# Nanobody mutations at the interface with UPF0102 protein DHV25_02335

The target is the UPF0102 protein DHV25_02335 from the Parcubacteria group, and the sequence used may represent one domain of it.

Target sequence: MRLATRSASLPTCETYYQALGRIGERIAFDFVRQHGYEVVDQHVTAREGELDLIALDQGEFVFIEVKTRRSRLFGEPEYALTPFKLQRIRRAIAKYVQRHGIINQPYRLDCICIVISHFRSDVRHYIGCG

The binder is a 124-residue nanobody (VHH), numbered sequentially along its chain rather than by an antibody scheme.

Starting nanobody: QVQLVESGGGLVQAGGSLRLSCAASERTFSRYVMGWFRQAPGKEREFVAAISRSGSSTDYADSVKGRFTISRDNNKNTISLQMNSLKPEDTAVYYCAAKPDDPLTILTPEDIHWGQGTQVTVSS

In silico complex, binder last:
């Protein structure tokens, strides 16, 4: 599965925030793999909501919400999920679990918050955020 | 195509100061985000400081914050790095860097334009 379009291509009809989100998802993908997770699915879209990244950590399914923002060379990470967003994510997780037959297996929800500056990014991983 | 020329490096004792300068050949200099990187012998090139197109925002590596100050003059197409309270661990080749102000370029380090570097040596 591929995360993004080619780096040299401009996305047609894509908003700035959509492009920023895809950059963040690529950074999060690389981050979790570097920390020993096995990515099993990405960018799963359904009526109930969207799941950004799904991985395995020592046999536990980890659903990962990726939040990305651009700093004006400075900014604090924002990791909290609103109750509304959390509810949508939980519904999407339940559907995914049911569809793929992973009922009664351990799983958790994590958040990865990314602040992108001009020459670097800052990645924070919040385990068990929901 | 931007060309970058650093100057102001040299030998200085610990506790001393140096001011690095970088001149750019490009008329549209003000469209670039600018920065300084450094590379000590046997180590990877590391980020030092960055400054936005207008100069309104700056970013510093933790190791230099409070001691180094980046600035730019878009009328003269230059950036500077004022380095105070220098330590032996600041010894490195310092490189000027420029890239377009586009968040997509965070994934394409090949889009960074580099100077040839200037040696800074801090003796104890």

The site combines a helical face of the target, bearing Tyr16 and Ile23, with the loop from Ser117 to Arg120. In the starting complex, target Phe119 is surrounded by nanobody Val33, Phe37, Phe47, Ala50, Ala97, Lys99, Ile106 and Ile112. Nanobody Asp59 forms a salt bridge with target Arg120, while Pro103, Leu104 and Leu107 of CDR3 lie against the helix.

All structures and effects on binding described here come from computation, not experiment. Each design is made from, and compared with, the current lead, which is initially the starting nanobody.

## The edge of the site and the helical face

The first design combines S57A in CDR2 with I112L in CDR3 and is predicted to weaken binding. In the current lead, Ser57 only grazes target Leu73, and Ile112 rests against target Phe119. The variant cannot be placed reliably on the target, so its contacts are unknown. Either the lost hydroxyl or the shifted branch point beside Phe119 could be responsible, and neither mutation is kept.

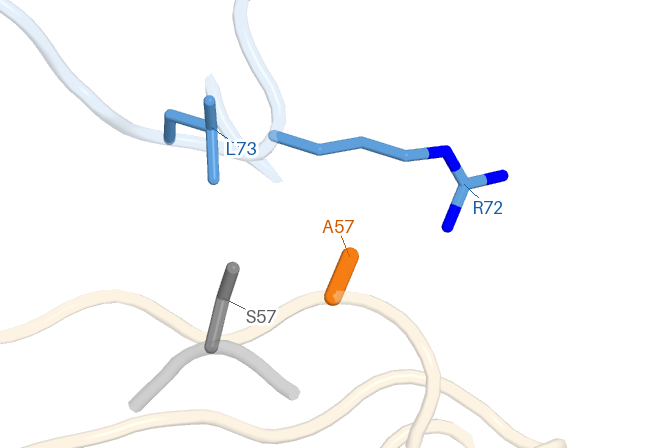
Close-up of S57A near target Arg72 and Leu73, with the old side chain in gray, the new one in orange and target residues in blue. Dashes in these pictures mark polar contacts in a single prediction; only those that persist from model to model count as bonds in the text.

L104Y, in CDR3, is expected to enhance affinity. Leu104 contacts only target Ile23, whereas tyrosine retains that contact, extends to Ala19 and hydrogen bonds to Arg22. Nanobody Leu107 also gains contact with target Ile27, although the salt bridge between nanobody Asp101 and target Arg70 is lost. A ring with a polar tip plausibly suits a helical face where nonpolar residues lie next to an arginine. This design becomes the current lead.

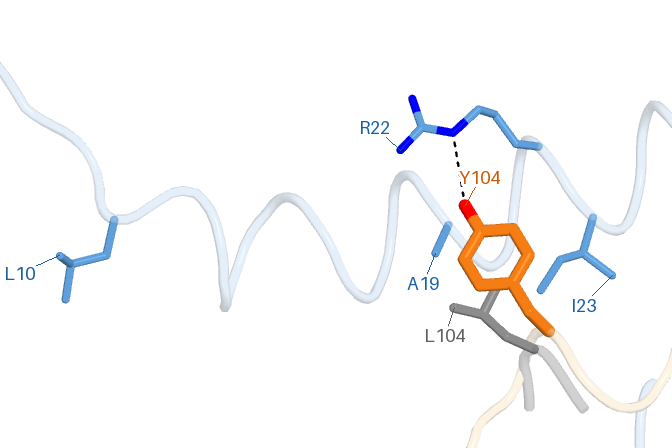
Close-up of L104Y with target Leu10, Ala19, Arg22 and Ile23.

## CDR2 and CDR3 beside the target loop and helix

A design carrying A50L and D59S, both in CDR2, ranks far lower. In the current lead, Ala50 sits against target His118 and Phe119, and Asp59 makes a hydrogen bond to Ser117 as well as its salt bridge with Arg120. No dependable binding geometry emerges for the variant. Leucine may crowd the loop, and serine removes the charge facing Arg120, but this design cannot separate the two effects. Both mutations are dropped.

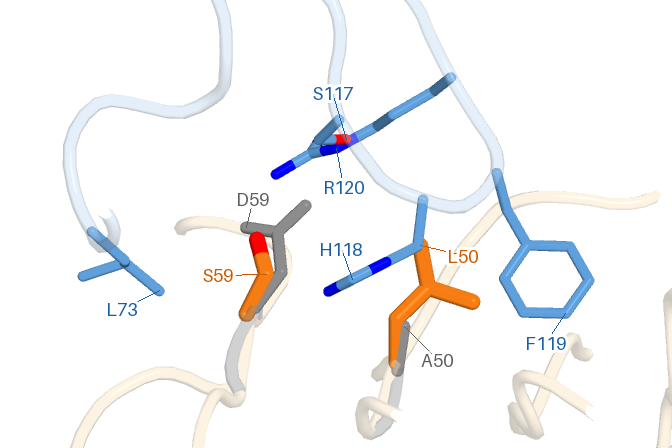
A50L and D59S overlaid on the current lead's pose, with target Leu73 and Ser117 to Arg120.

Pairing M34V in CDR1 with I106W in CDR3 is predicted to impair binding severely. Met34 has only marginal contact with target Phe119, while Ile106 lies against both Phe119 and Arg120. The modelled complex is too uncertain to show new contacts. Tryptophan may be too bulky for this space, though position 34 usually faces the nanobody core and valine could disturb packing there. The current lead is unchanged.

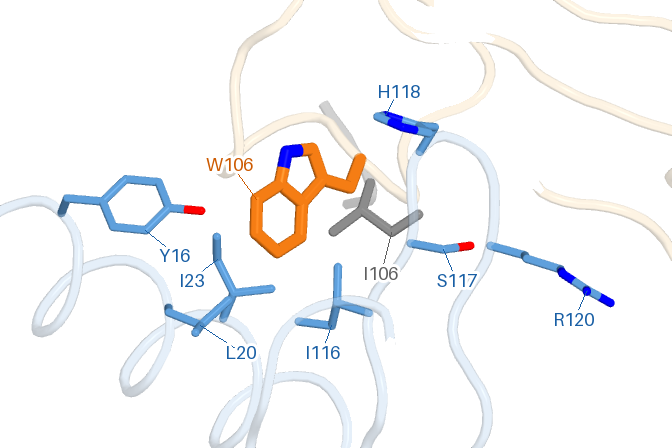
I106W overlaid on the current lead's pose, among target Tyr16, Leu20, Ile23, Ile116, Ser117, His118 and Arg120.

With Y104V, expected affinity is greatly reduced. Tyr104 spans target Ala19 and Ile23 and hydrogen bonds to Arg22, but the valine variant has no well-defined position on the target. Valine is shorter even than the original leucine and has no polar group, so it probably cannot reach across the helix. Tyrosine is retained.

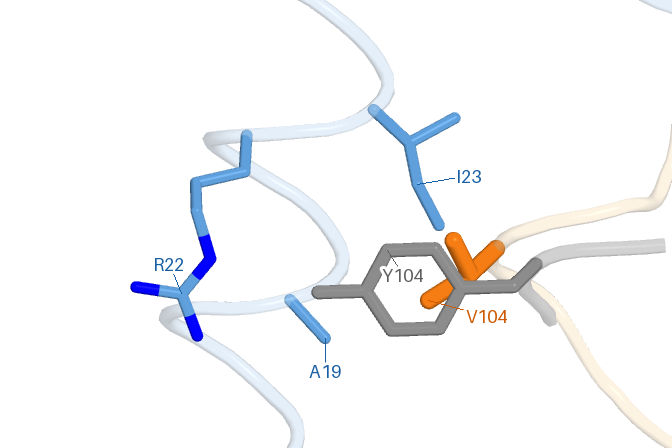
Y104V overlaid on the current lead's pose, facing target Ala19, Arg22 and Ile23.

The D59Y design ranks far below the current lead. Asp59 engages target Ser117 and Arg120, and with tyrosine in its place the complex is no longer predicted with confidence. Tyrosine can form hydrogen bonds, but it is neutral and much larger, which suggests that it cannot stand in for a compact carboxylate beside Arg120. Aspartate stays.

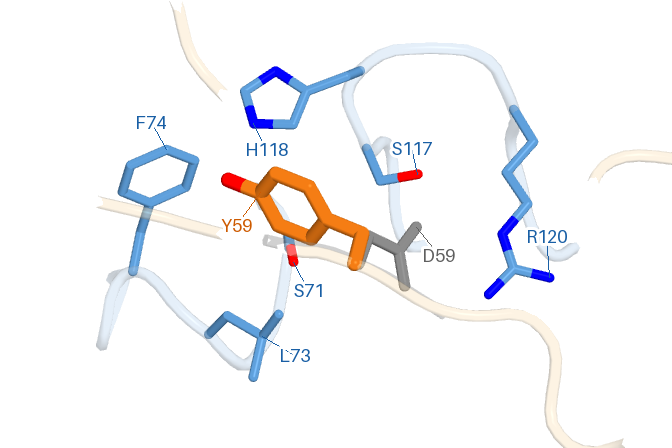
D59Y overlaid on the current lead's pose, with target Ser71, Leu73, Phe74, Ser117, His118 and Arg120.

## The pocket around target Phe119

G35F, in CDR1, is predicted to weaken binding greatly. Gly35 makes only slight contact with target Phe119, and the variant yields no reliable model of the complex. The absence of a side chain here probably leaves room for the target's ring, and a phenylalanine would compete for that space. A lightly contacting position is therefore not necessarily free to grow. The mutation is discarded.

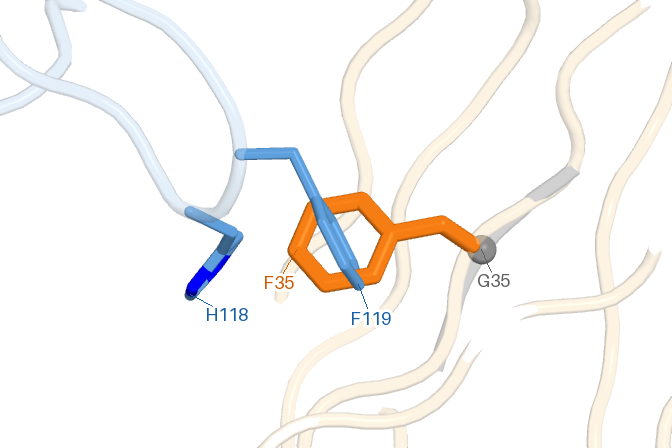
G35F overlaid on the current lead's pose, beside target His118 and Phe119.

I112R, in CDR3, is predicted to improve binding. Like isoleucine, arginine lies against target Phe119, but it also donates a hydrogen bond to that residue's backbone. Its aliphatic stem appears to preserve the nonpolar contact while its guanidinium group adds a polar one. The design, now carrying L104Y and I112R, becomes the current lead.

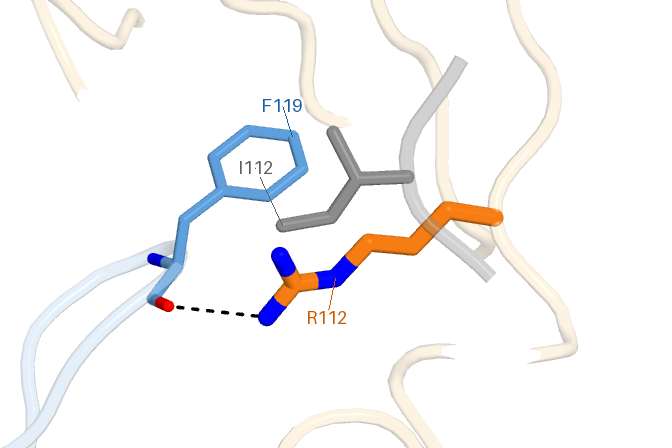
Close-up of I112R with target Phe119.

## The flanks of the target loop

Introduced alone, D59S is expected to reduce affinity sharply. Asp59 bonds to target Ser117 and Arg120 in the current lead, whereas the serine variant cannot be positioned with confidence. D59S is thus sufficient for a large predicted loss in this background, which leaves the effect of the earlier A50L unresolved. Since small serine and large tyrosine both fare poorly, the missing charge is a likelier common cause than size. Asp59 is kept.

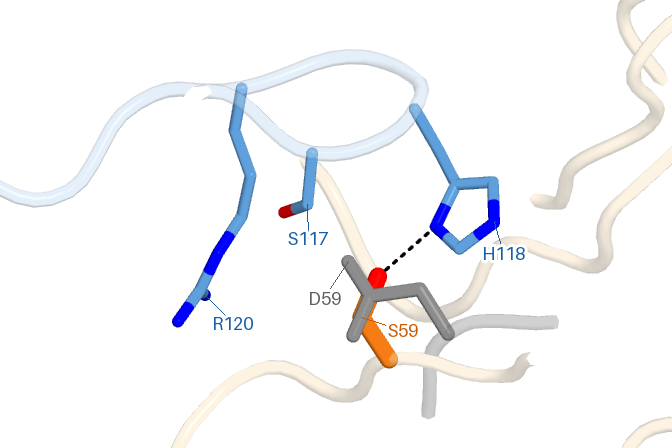
Close-up of D59S with target Ser117, His118 and Arg120.

Together, I51R and S52D in CDR2 leave predicted binding essentially unchanged. Position 51 has no consistent target contact as either residue. Ser52 only brushes target His118, and aspartate sits more fully against it. Nanobody Lys99 also gains contact with His118, but Ala50 loses its own, and Tyr104 loses a contact with target Leu10. These gains and losses may offset one another, and the pair is not carried forward.

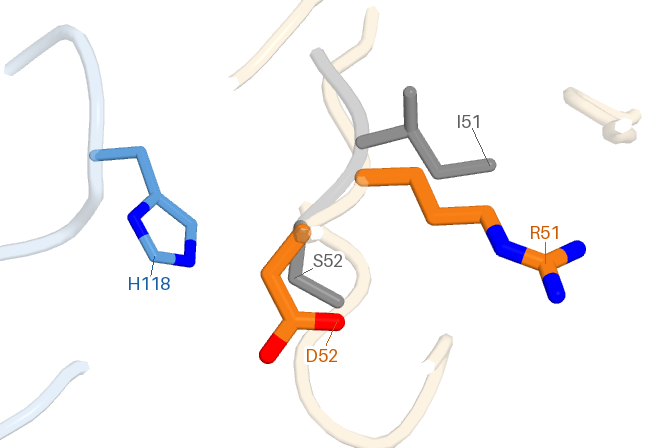
Close-up of S52D and I51R with target His118.

The I106V design ranks lower. Ile106 contacts target Phe119 and Arg120, whereas valine, one methylene smaller, contacts Ile116 instead. Nanobody Tyr104 again loses contact with target Leu10. The full length of isoleucine seems to be needed to fill the space against the loop, and it is retained.

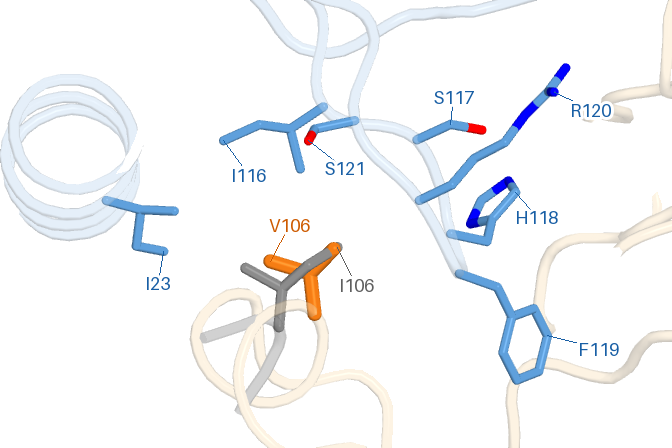
Close-up of I106V with target Ile23 and Ile116 to Ser121.

D59N is predicted to impair binding. Asparagine gives up the hydrogen bond to target Ser117 and the salt bridge with Arg120, and hydrogen bonds to His118 instead. The contact between nanobody Tyr104 and target Leu10 also disappears. Because asparagine has nearly the shape of aspartate, this is the clearest indication that the negative charge matters. Its similar shape and polarity may explain why the loss is milder than with serine or tyrosine. The current lead stands.

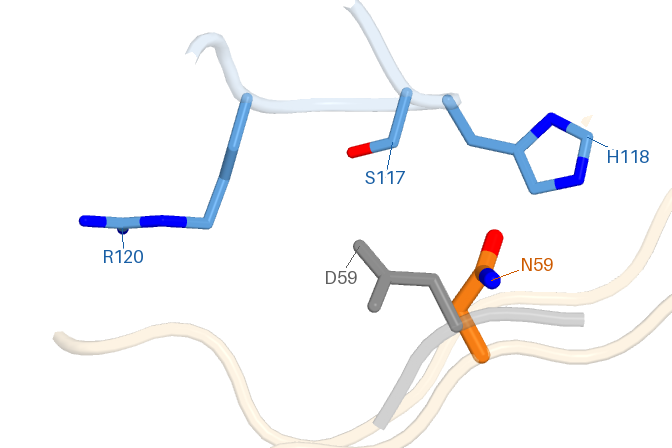
Close-up of D59N with target Ser117, His118 and Arg120.

For V33G, in CDR1, a large reduction in affinity is expected. Val33 contacts both target His118 and Phe119, and the glycine variant has no trustworthy modelled placement. Removing the side chain probably takes away part of the pocket wall and may also loosen the nanobody backbone. Valine remains.

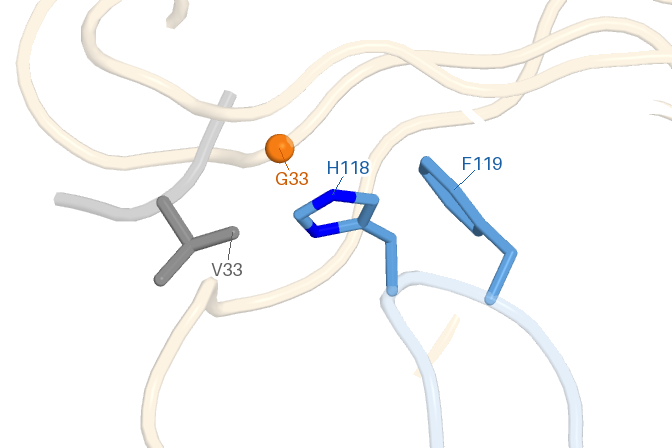
V33G overlaid on the current lead's pose, next to target His118 and Phe119.

## The target's N-terminal segment and helix

The combination of S52P in CDR2 and T108Y in CDR3 is predicted to strengthen binding. Proline rests against target His118, which Ser52 only skims. Thr108 has no persistent target contact, but tyrosine lies along Arg2 and hydrogen bonds to the backbone of Leu3. Elsewhere, nanobody Ser57 trades a side-chain hydrogen bond to His118 for one from its backbone, Lys99 gains contact with His118, and Tyr104 exchanges target Leu10 for Leu3.

Tyrosine may extend the interface onto the N-terminal segment, and proline may steady CDR2 against the loop. Neither mutation is tested alone, so the gain belongs to the pair. Both enter the current lead.

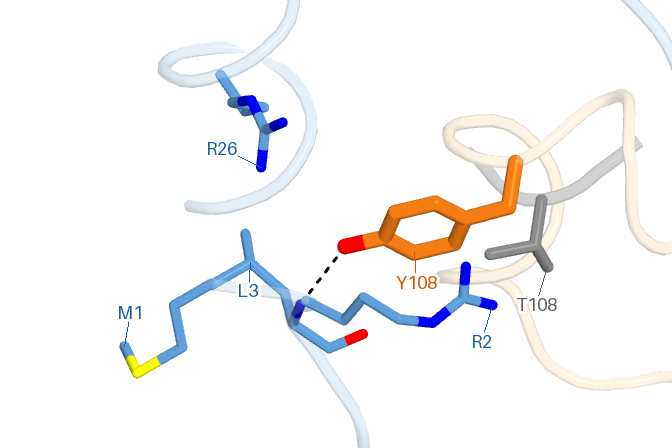
Close-up of T108Y with target Met1, Arg2, Leu3 and Arg26.

Y104H ranks far lower. In the current lead, Tyr104 contacts target Leu3, Glu14, Ala19 and Ile23 and hydrogen bonds to Glu14 and Arg22. Histidine keeps only the contact with Ile23, and a new contact between nanobody Tyr108 and target Arg6 does not compensate. Taken with leucine and valine, this suggests that the position needs tyrosine's length and hydroxyl, and that an aromatic ring alone is insufficient. Tyr104 is kept.

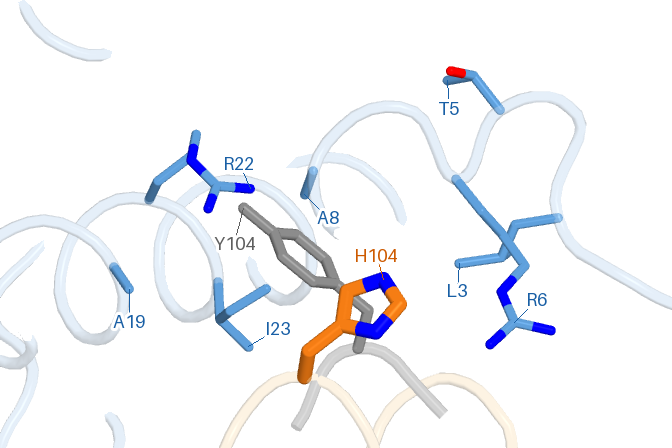
Close-up of Y104H with target Leu3, Thr5, Arg6, Ala8, Ala19, Arg22 and Ile23.

## The assembled interface

The best design overall carries S52P, L104Y, T108Y and I112R. It ranks far higher than the starting nanobody, and its interface is predicted with moderate confidence.

Final nanobody: QVQLVESGGGLVQAGGSLRLSCAASERTFSRYVMGWFRQAPGKEREFVAAIPRSGSSTDYADSVKGRFTISRDNNKNTISLQMNSLKPEDTAVYYCAAKPDDPYTILYPEDRHWGQGTQVTVSS

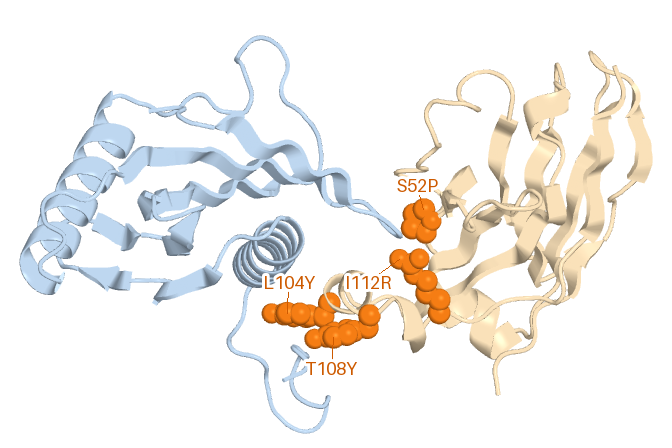
The whole final complex, with the target in pale blue, the nanobody in pale orange and side chains that differ from the start as orange spheres.

The predictions favor a close-fitting pocket for target Phe119. Nanobody Val33 and Ile106 supply nonpolar walls alongside Phe37, Phe47, Ala50 and Ala97, Gly35 leaves room for the ring, and Arg112 combines side-chain contact with a hydrogen bond to the target backbone. Beside this pocket, they favor a negatively charged aspartate at position 59, facing target Arg120.

On the target helix, the preferred residue at position 104 is tyrosine, which covers Ala19 and Ile23 while bonding to Glu14 and Arg22. Pro52 against target His118 and Tyr108 against the N-terminal segment are favored as a pair. Nanobody Glu110 and Asp111 also form modelled salt bridges with target Arg2, although their contribution is untested.

The changes to avoid, according to the predictions, are removing the charge at position 59, adding bulk at 35, shortening the side chain at 33 or 106, and replacing Tyr104 with a residue of shorter reach.